Substitutions in an antibody Fv against a Polaromonas Fe(2+)-trafficking protein

The target, a probable Fe(2+)-trafficking protein from Polaromonas sp.: MARMVKCIKLGREAEGLDFPPYPGPLGKRLWEEVSKEAWADWMKQQTMLVNENRLNLADARARQYLARQMEKHFFGDGADAVQGYVPPSA

The starting Fv: VH: QVQLVQSGAEVKKPGASVKVSCKASGYDPDDNEMHWVRQAPGQGLEWIGYISTKRGRPYYNQKFKNRVTMTRDTSTSTAYMELSRLRSEDTAVYYCAREVYDDEDLINLFDIWGQGTTLTVSS VL: DIQMTQSPSSLSASVGDRVTITCKASQSGSGFFFPTYNWYQQKPGKAPKLLIYAYSGLASGVPSRFSGSGSGTDFTLTISPVQAEDFATYYCQQDSPGLDTFGAGTKLELK

In silico complex, binder last:
Amino acid sequence: MARMVKCIKLGREAEGLDFPPYPGPLGKRLWEEVSKEAWADWMKQQTMLVNENRLNLADARARQYLARQMEKHFFGDGADAVQGYVPPSA
Amino acid sequence: QVQLVQSGAEVKKPGASVKVSCKASGYDPDDNEMHWVRQAPGQGLEWIGYISTKRGRPYYNQKFKNRVTMTRDTSTSTAYMELSRLRSEDTAVYYCAREVYDDEDLINLFDIWGQGTTLTVSS
Amino acid sequence: DIQMTQSPSSLSASVGDRVTITCKASQSGSGFFFPTYNWYQQKPGKAPKLLIYAYSGLASGVPSRFSGSGSGTDFTLTISPVQAEDFATYYCQQDSPGLDTFGAGTKLELK
Repeated sequence: MARMVKCIKLGREAEGLDFPPYPGPLGKRLWEEVSKEAWADWMKQQTMLVNENRLNLADARARQYLARQMEKHFFGDGADAVQGYVPPSA
Repeated sequence: QVQLVQSGAEVKKPGASVKVSCKASGYDPDDNEMHWVRQAPGQGLEWIGYISTKRGRPYYNQKFKNRVTMTRDTSTSTAYMELSRLRSEDTAVYYCAREVYDDEDLINLFDIWGQGTTLTVSS
Repeated sequence: DIQMTQSPSSLSASVGDRVTITCKASQSGSGFFFPTYNWYQQKPGKAPKLLIYAYSGLASGVPSRFSGSGSGTDFTLTISPVQAEDFATYYCQQDSPGLDTFGAGTKLELK
């Protein structure tokens, strides 16, 4: 049985990702709130961003740029969330 | 200072189960994922799965999904891996490894490994 | 399924040589933002030890004679000059949660 999530991007219940798509608290949030369908759409946009900006993913600044763009894409106001993000307390 | 100490060697017969422990010290294990990797004699490294020690939620390599159980005890900072219905090809050294996430560089790596637990499965 | 093709499977070298080990992932981890590509050293009877992370980052305490490079799914480990303590087995890794995959290993032996 596929795990279902209330996808924040699609606004409906849809099949979720099998694993967090990135490590850490941001990856866990994406796993909980983003569907496979919405993630596939982001991956296409990420490819365009890499190509258009000629990003070198061995460079941490390129990875940080993509993470910021991803957070804006799904959550809308990612500047504060990326820079000031604090993991939930256990 | 930071280390992972695993339980001792095990000898088992086919069809039995084994439970390997991995005790963390020198850090808060809730901050990191704990992975399990095995190495058969003369072979390379094979990833088994991980547990989110904070949530207690495991994620398994599909190859092992029906035979492996990963758990942890937060009060003792110990992770466990249990492998059931053992076969001779499960003979291997079993490692636990800490995965760290560097949120500045956005990278993942296994920085600290346990010493390994040798499992021998023979009739 | 991700395949990590590591070559060569073994090589012989003398102290002072320059050696290069290559690794190729069959694909980036599907459904993952971007994986981390790492190298580990393993000596007999010991656990693996991290050498290189994220293609080219040098792990703490690792001598600068070890270096890594790569882009996309192709990456290399270079040892120059080889020292006596470097004879060991080397493994590449694609680190994606749920899709961690290691290469088959390269045994570096004294010529």

The site combined the target's F19 to G24 loop with neighboring helices. CDR-H2 met target F19, P20, W31 and E32, CDR-H3 reached P23, R63 and Q64, and CDR-L1 lay against Y22, W39 and Q46. Numbering is sequential along each chain, and residues without a heavy-chain or light-chain label belong to the target. All structures and binding effects here were computed, and none was tested experimentally.

In round 1, with heavy-chain D103E and light-chain G31E+F32A, the predicted interaction was preserved. Light-chain A32 gave up the ring's packing along P21 to P23, while light-chain E31 gained a backbone hydrogen bond to W39, perhaps in compensation. Heavy-chain 103 had no stable contact either way. The parent sequence, meaning the best design so far, stayed unchanged.

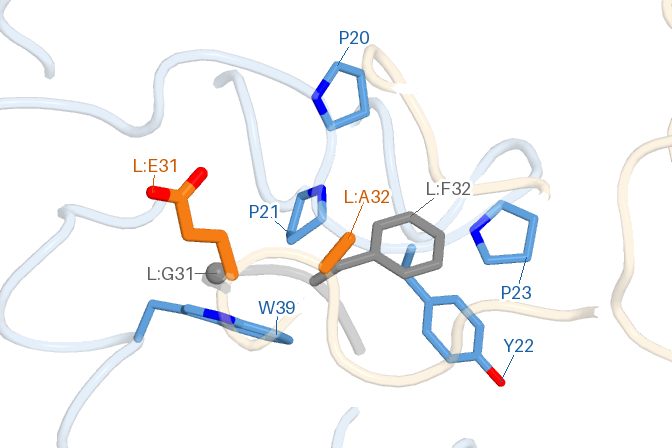
Light-chain G31E+F32A near P21, Y22, P23 and W39, with old side chains gray, new ones orange and target residues blue. Dashes in these pictures mark polar contacts in a single prediction; the text goes by what most predictions agree on, which may be fewer bonds.

For light-chain F33L in round 2, the modeled strength of binding persisted. Leucine kept the backbone hydrogen bond to P21 and contact with Y22, W39, Q46 and M70, though not W42, L66 or A67. A smaller hydrophobe apparently sufficed, but it was not adopted.

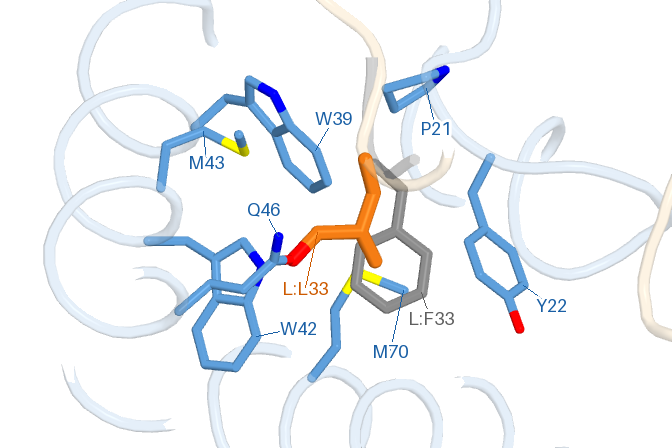
Light-chain F33L among Y22, W39, Q46 and M70.

Carrying heavy-chain N108V and light-chain F33Q+A54W+G98M in round 3, the binder formed a far weaker predicted interaction than the parent sequence. Putting polar glutamine in a largely hydrophobic pocket may have hurt, but the complex was too uncertain to assign blame.

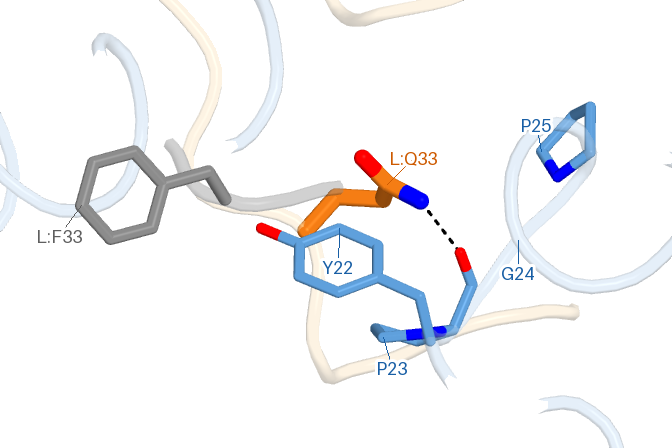
Light-chain F33Q near Y22 to P25, with the old binder laid onto the new pose.

In round 4, the interaction made by light-chain G31Y+F32A+Y55L lost predicted strength. Rings that had touched the proline-rich loop and A58 were removed, but without a reliable pose the new contacts were unknown.

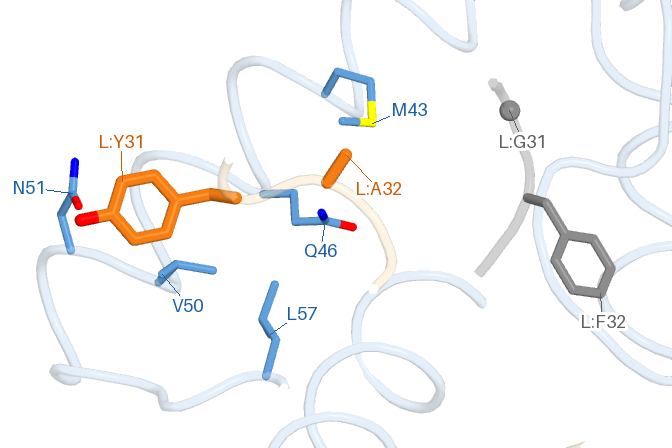
Light-chain G31Y+F32A near M43, Q46 and V50, with the old binder laid onto the new pose.

As for heavy-chain L106G+N108D with light-chain F32A in round 5, the binder was predicted to bind worse. Its placement was again uncertain. The last two substitutions recurred without an overall penalty, which points tentatively to losing the leucine against R63 and Q64.

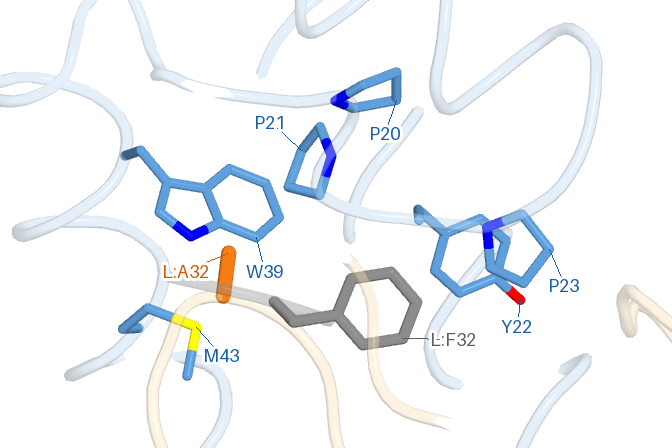
Light-chain F32A beside P21, Y22 and P23.

In round 6, with heavy-chain L106V+I107V and light-chain G31E, the modeled interaction was greatly strengthened. The binder shifted: heavy-chain V106 reached Y22 while retaining R63 and Q64, and light-chain F32 moved from Y22 and P23 to W39. The other new side chains only grazed the target. Compact valines may have allowed a better fit, though no substitution was isolated. This became the parent sequence.

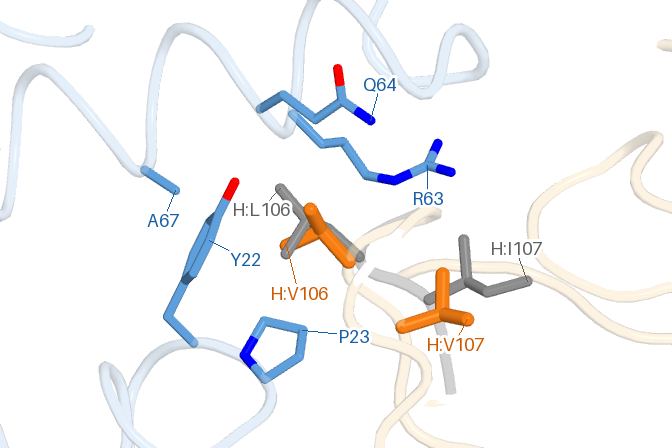
Heavy-chain L106V+I107V near Y22, P23, R63 and Q64.

For heavy-chain D105E+V106G+L109I with light-chain Y55A in round 7, predicted binding strength shrank sharply. Heavy-chain E105 gained a salt bridge to R63, light-chain A55 still met A58, and heavy-chain 109 stayed out of contact. Heavy-chain G106 lost the valine's packing against Y22, R63 and Q64, making glycine again a plausible culprit.

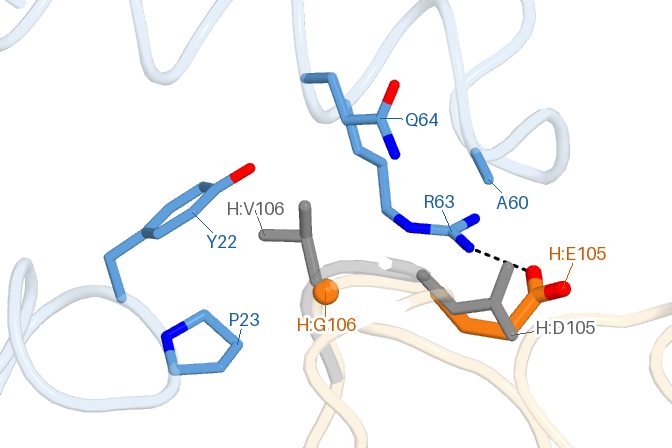
Heavy-chain D105E+V106G near Y22, A60, R63 and Q64.

Carrying heavy-chain D105Q alone in round 8, the binder formed a slightly stronger computed interaction. Glutamine left A60 but kept the backbone hydrogen bond to R63 and added one through its side chain, so engaging this arginine apparently needed no negative charge. The substitution was kept.

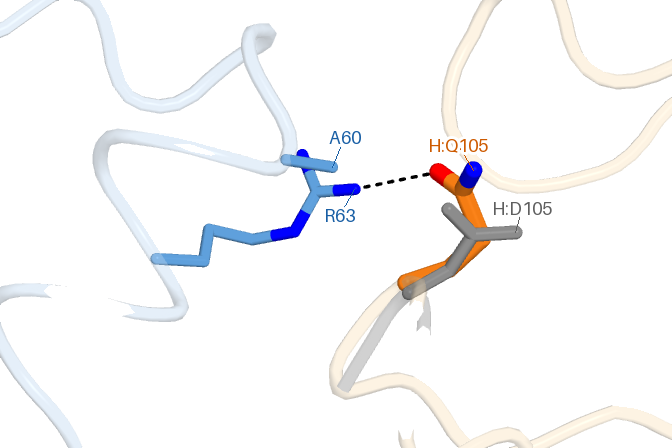
Heavy-chain D105Q beside A60 and R63.

In round 9, the interaction made by heavy-chain E33D with light-chain G29P+F32A+P35S gained a little predicted strength. Heavy-chain D33 retained the salt bridge to K28. Light-chain F32 had by now only brushed P21 and M43, as alanine also did, and light-chain 29 and 35 made no lasting contact. The contacts did not explain the gain, but all four substitutions were carried forward.

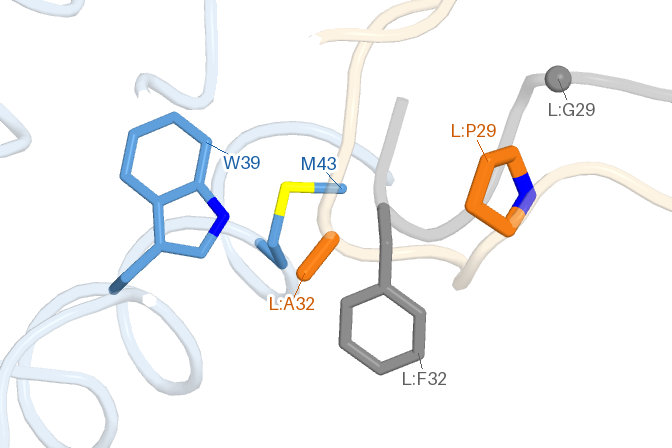
Light-chain G29P+F32A with W39 and M43.

As for heavy-chain D30T+S52D+N108D in round 10, the binder ended up binding slightly better in the model. Heavy-chain D52 formed a new salt bridge to K28, a plausible source of the gain. Heavy-chain D108 stayed against P23 but lost asparagine's hydrogen bond to the G24 backbone, and heavy-chain 30 remained uninvolved. This became the parent sequence.

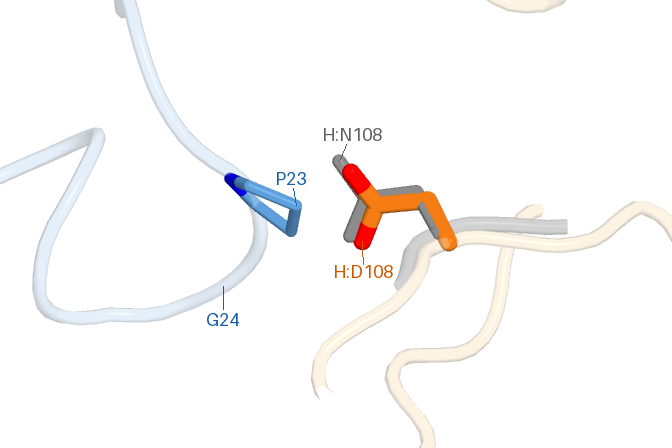
Heavy-chain N108D beside P23 and G24.

In round 11, with heavy-chain R55S and light-chain F33P+Y55A, the predicted interaction was weakened. Serine lost the salt bridge to E32, and alanine lost A58. Light-chain F33, which by now rested on Q46, V50 and L57, gave way to a proline that met only M43. Any of these losses could have contributed.

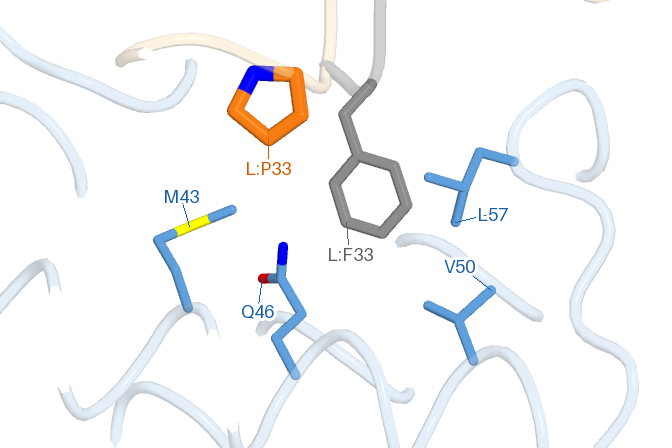
Light-chain F33P near M43, Q46, V50 and L57.

For heavy-chain R55S alone in round 12, computed binding strength shrank. Arginine had sat close to the like-charged K28, but it also leaned against that lysine and paired with E32. Serine did neither, suggesting that those contacts outweighed the repulsion.

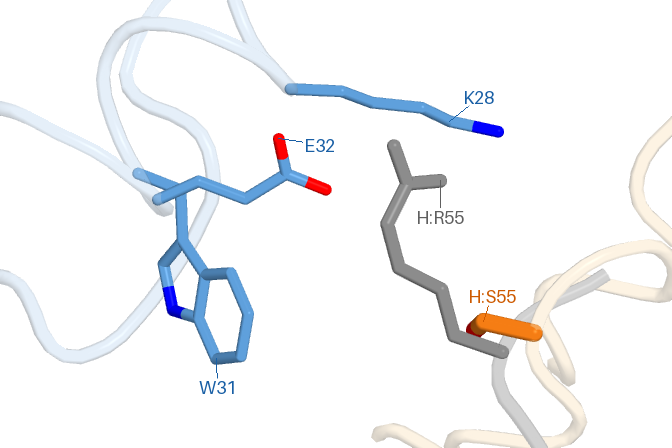
Heavy-chain R55S near K28, W31 and E32.

Carrying light-chain F33P+Y55A+S96L in round 13, the binder formed a far weaker modeled interaction than the parent sequence. Proline missed V50, alanine missed A58, and heavy-chain D52 lost its bridge to K28 and approached the like-charged E32. New contacts from light-chain L96 to Y22 and P23 evidently did not compensate.

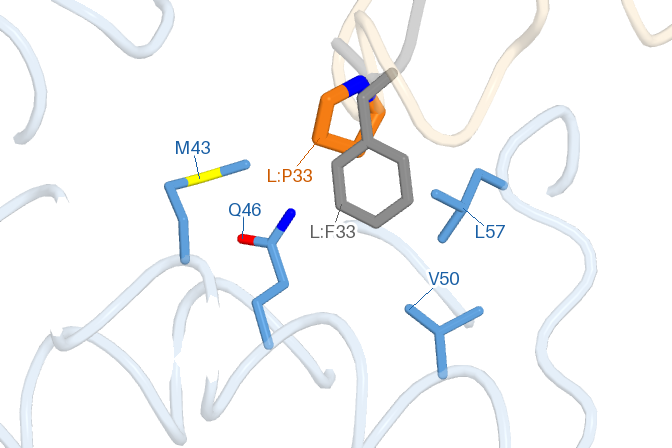
Light-chain F33P with M43, Q46, V50 and L57.

In round 14, the interaction made by light-chain F34N gained predicted strength over the parent sequence. Phenylalanine had touched Y22, W39, M43, Q46 and M70. Asparagine kept Y22 and hydrogen-bonded to Q46, while neighboring light-chain F33 gained T47. A small amide paired with the target's glutamine seemed to suit this spot better than broad hydrophobic contact, and it was kept.

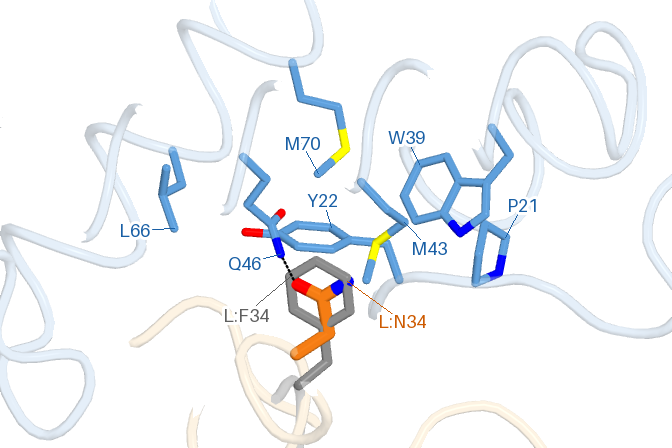
Light-chain F34N among Y22, W39, M43, Q46 and M70.

As for heavy-chain R55Y+Q105Y+D108Q in round 15, the binder was predicted to bind far worse. The tyrosines gave up the E32 salt bridge and the side-chain hydrogen bond to R63, while heavy-chain Q108 still met P23. The loss at E32 echoed round 12, though its share here was unknown.

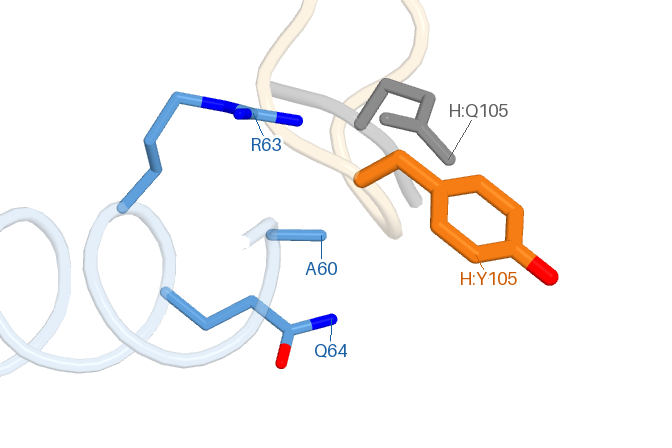
Heavy-chain Q105Y near A60, R63 and Q64.

In round 16, with heavy-chain Q105E and light-chain F33P+N34F, the modeled interaction was weakened. Glutamate formed a salt bridge to R63, but proline traded Q46, T47, V50 and L57 for M43, and the restored phenylalanine removed the hydrogen bond to Q46. The light-chain changes were the likelier cause.

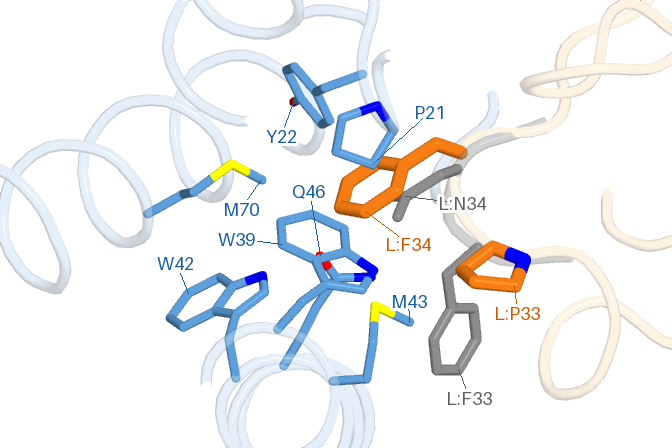
Light-chain F33P+N34F near Y22, W39, M43 and Q46.

For heavy-chain Q105E+V107H with light-chain N34V in round 17, expected binding strength fell. The pose moved, and light-chain V34, whose side chain cannot hydrogen-bond, left Y22 and Q46 for L57 and R63. Heavy-chain H107 only skimmed R63, where valine had packed, and heavy-chain E105 made no salt bridge.

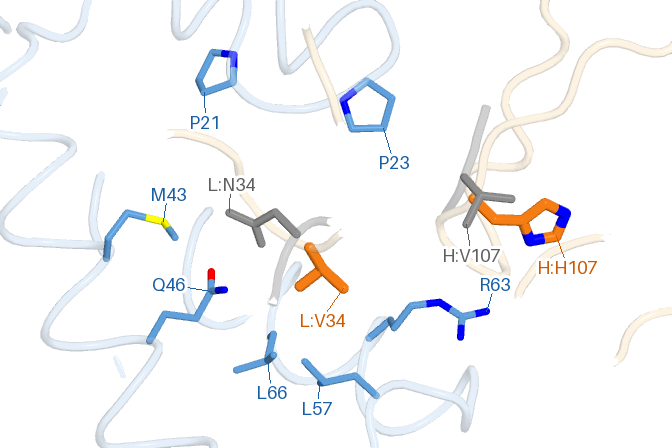
Light-chain N34V and heavy-chain V107H near Q46, L57 and R63.

Carrying heavy-chain Q105E alone in round 18, the binder formed a predicted interaction that about matched the parent sequence. A salt bridge to R63 replaced the side-chain hydrogen bond with no clear benefit, so glutamine stayed. This suggested that the losses in rounds 16 and 17 came from the accompanying substitutions.

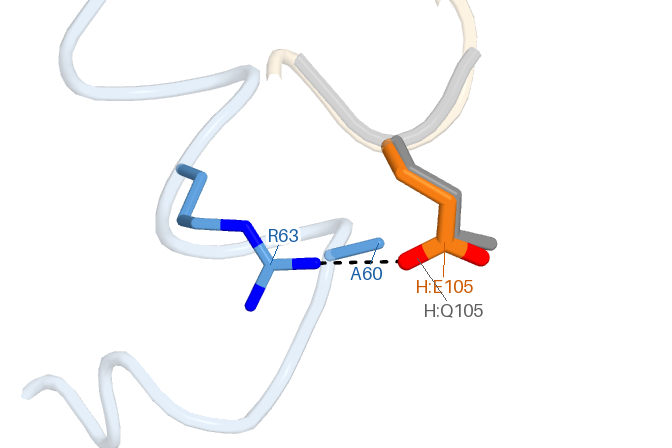
Heavy-chain Q105E beside A60 and R63.

The best design was the one from round 14, with a confidently modeled interface and far better predicted binding than the start. It carried heavy-chain D30T+E33D+S52D+D105Q+L106V+I107V+N108D and light-chain G29P+G31E+F32A+F34N+P35S.

Its sequence: VH: QVQLVQSGAEVKKPGASVKVSCKASGYDPTDNDMHWVRQAPGQGLEWIGYIDTKRGRPYYNQKFKNRVTMTRDTSTSTAYMELSRLRSEDTAVYYCAREVYDDEQVVDLFDIWGQGTTLTVSS VL: DIQMTQSPSSLSASVGDRVTITCKASQSPSEAFNSTYNWYQQKPGKAPKLLIYAYSGLASGVPSRFSGSGSGTDFTLTISPVQAEDFATYYCQQDSPGLDTFGAGTKLELK

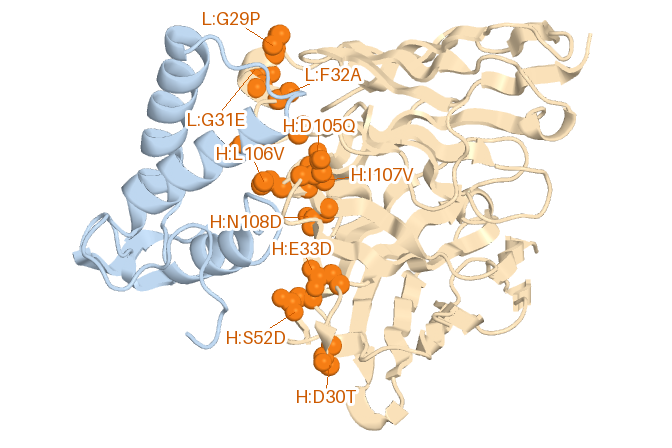
The whole final complex, with the target pale blue, the binder pale orange and side chains that differ from the start as orange spheres.

The predictions favored complementary charges along the K28 to E32 helix: aspartates at heavy-chain 33 and 52 for K28, and arginine at heavy-chain 55 for E32. Around Y22, R63 and Q64 they favored glutamine or glutamate at heavy-chain 105 and compact valines at heavy-chain 106 and 107, although the valines were only tested in combination. Heavy-chain Y59 and Y101 covered the proline-rich loop and were never varied. They also favored a hydrophobic side chain at light-chain 33 against T47, V50 and L57, next to asparagine at light-chain 34 for Q46.

The clearest things to avoid, by these predictions, were losing the heavy-chain 55 arginine and keeping phenylalanine at light-chain 34. Glycine at heavy-chain 106, proline at light-chain 33 and replacements for light-chain Y55 appeared only in variants predicted to bind worse, but always alongside other substitutions.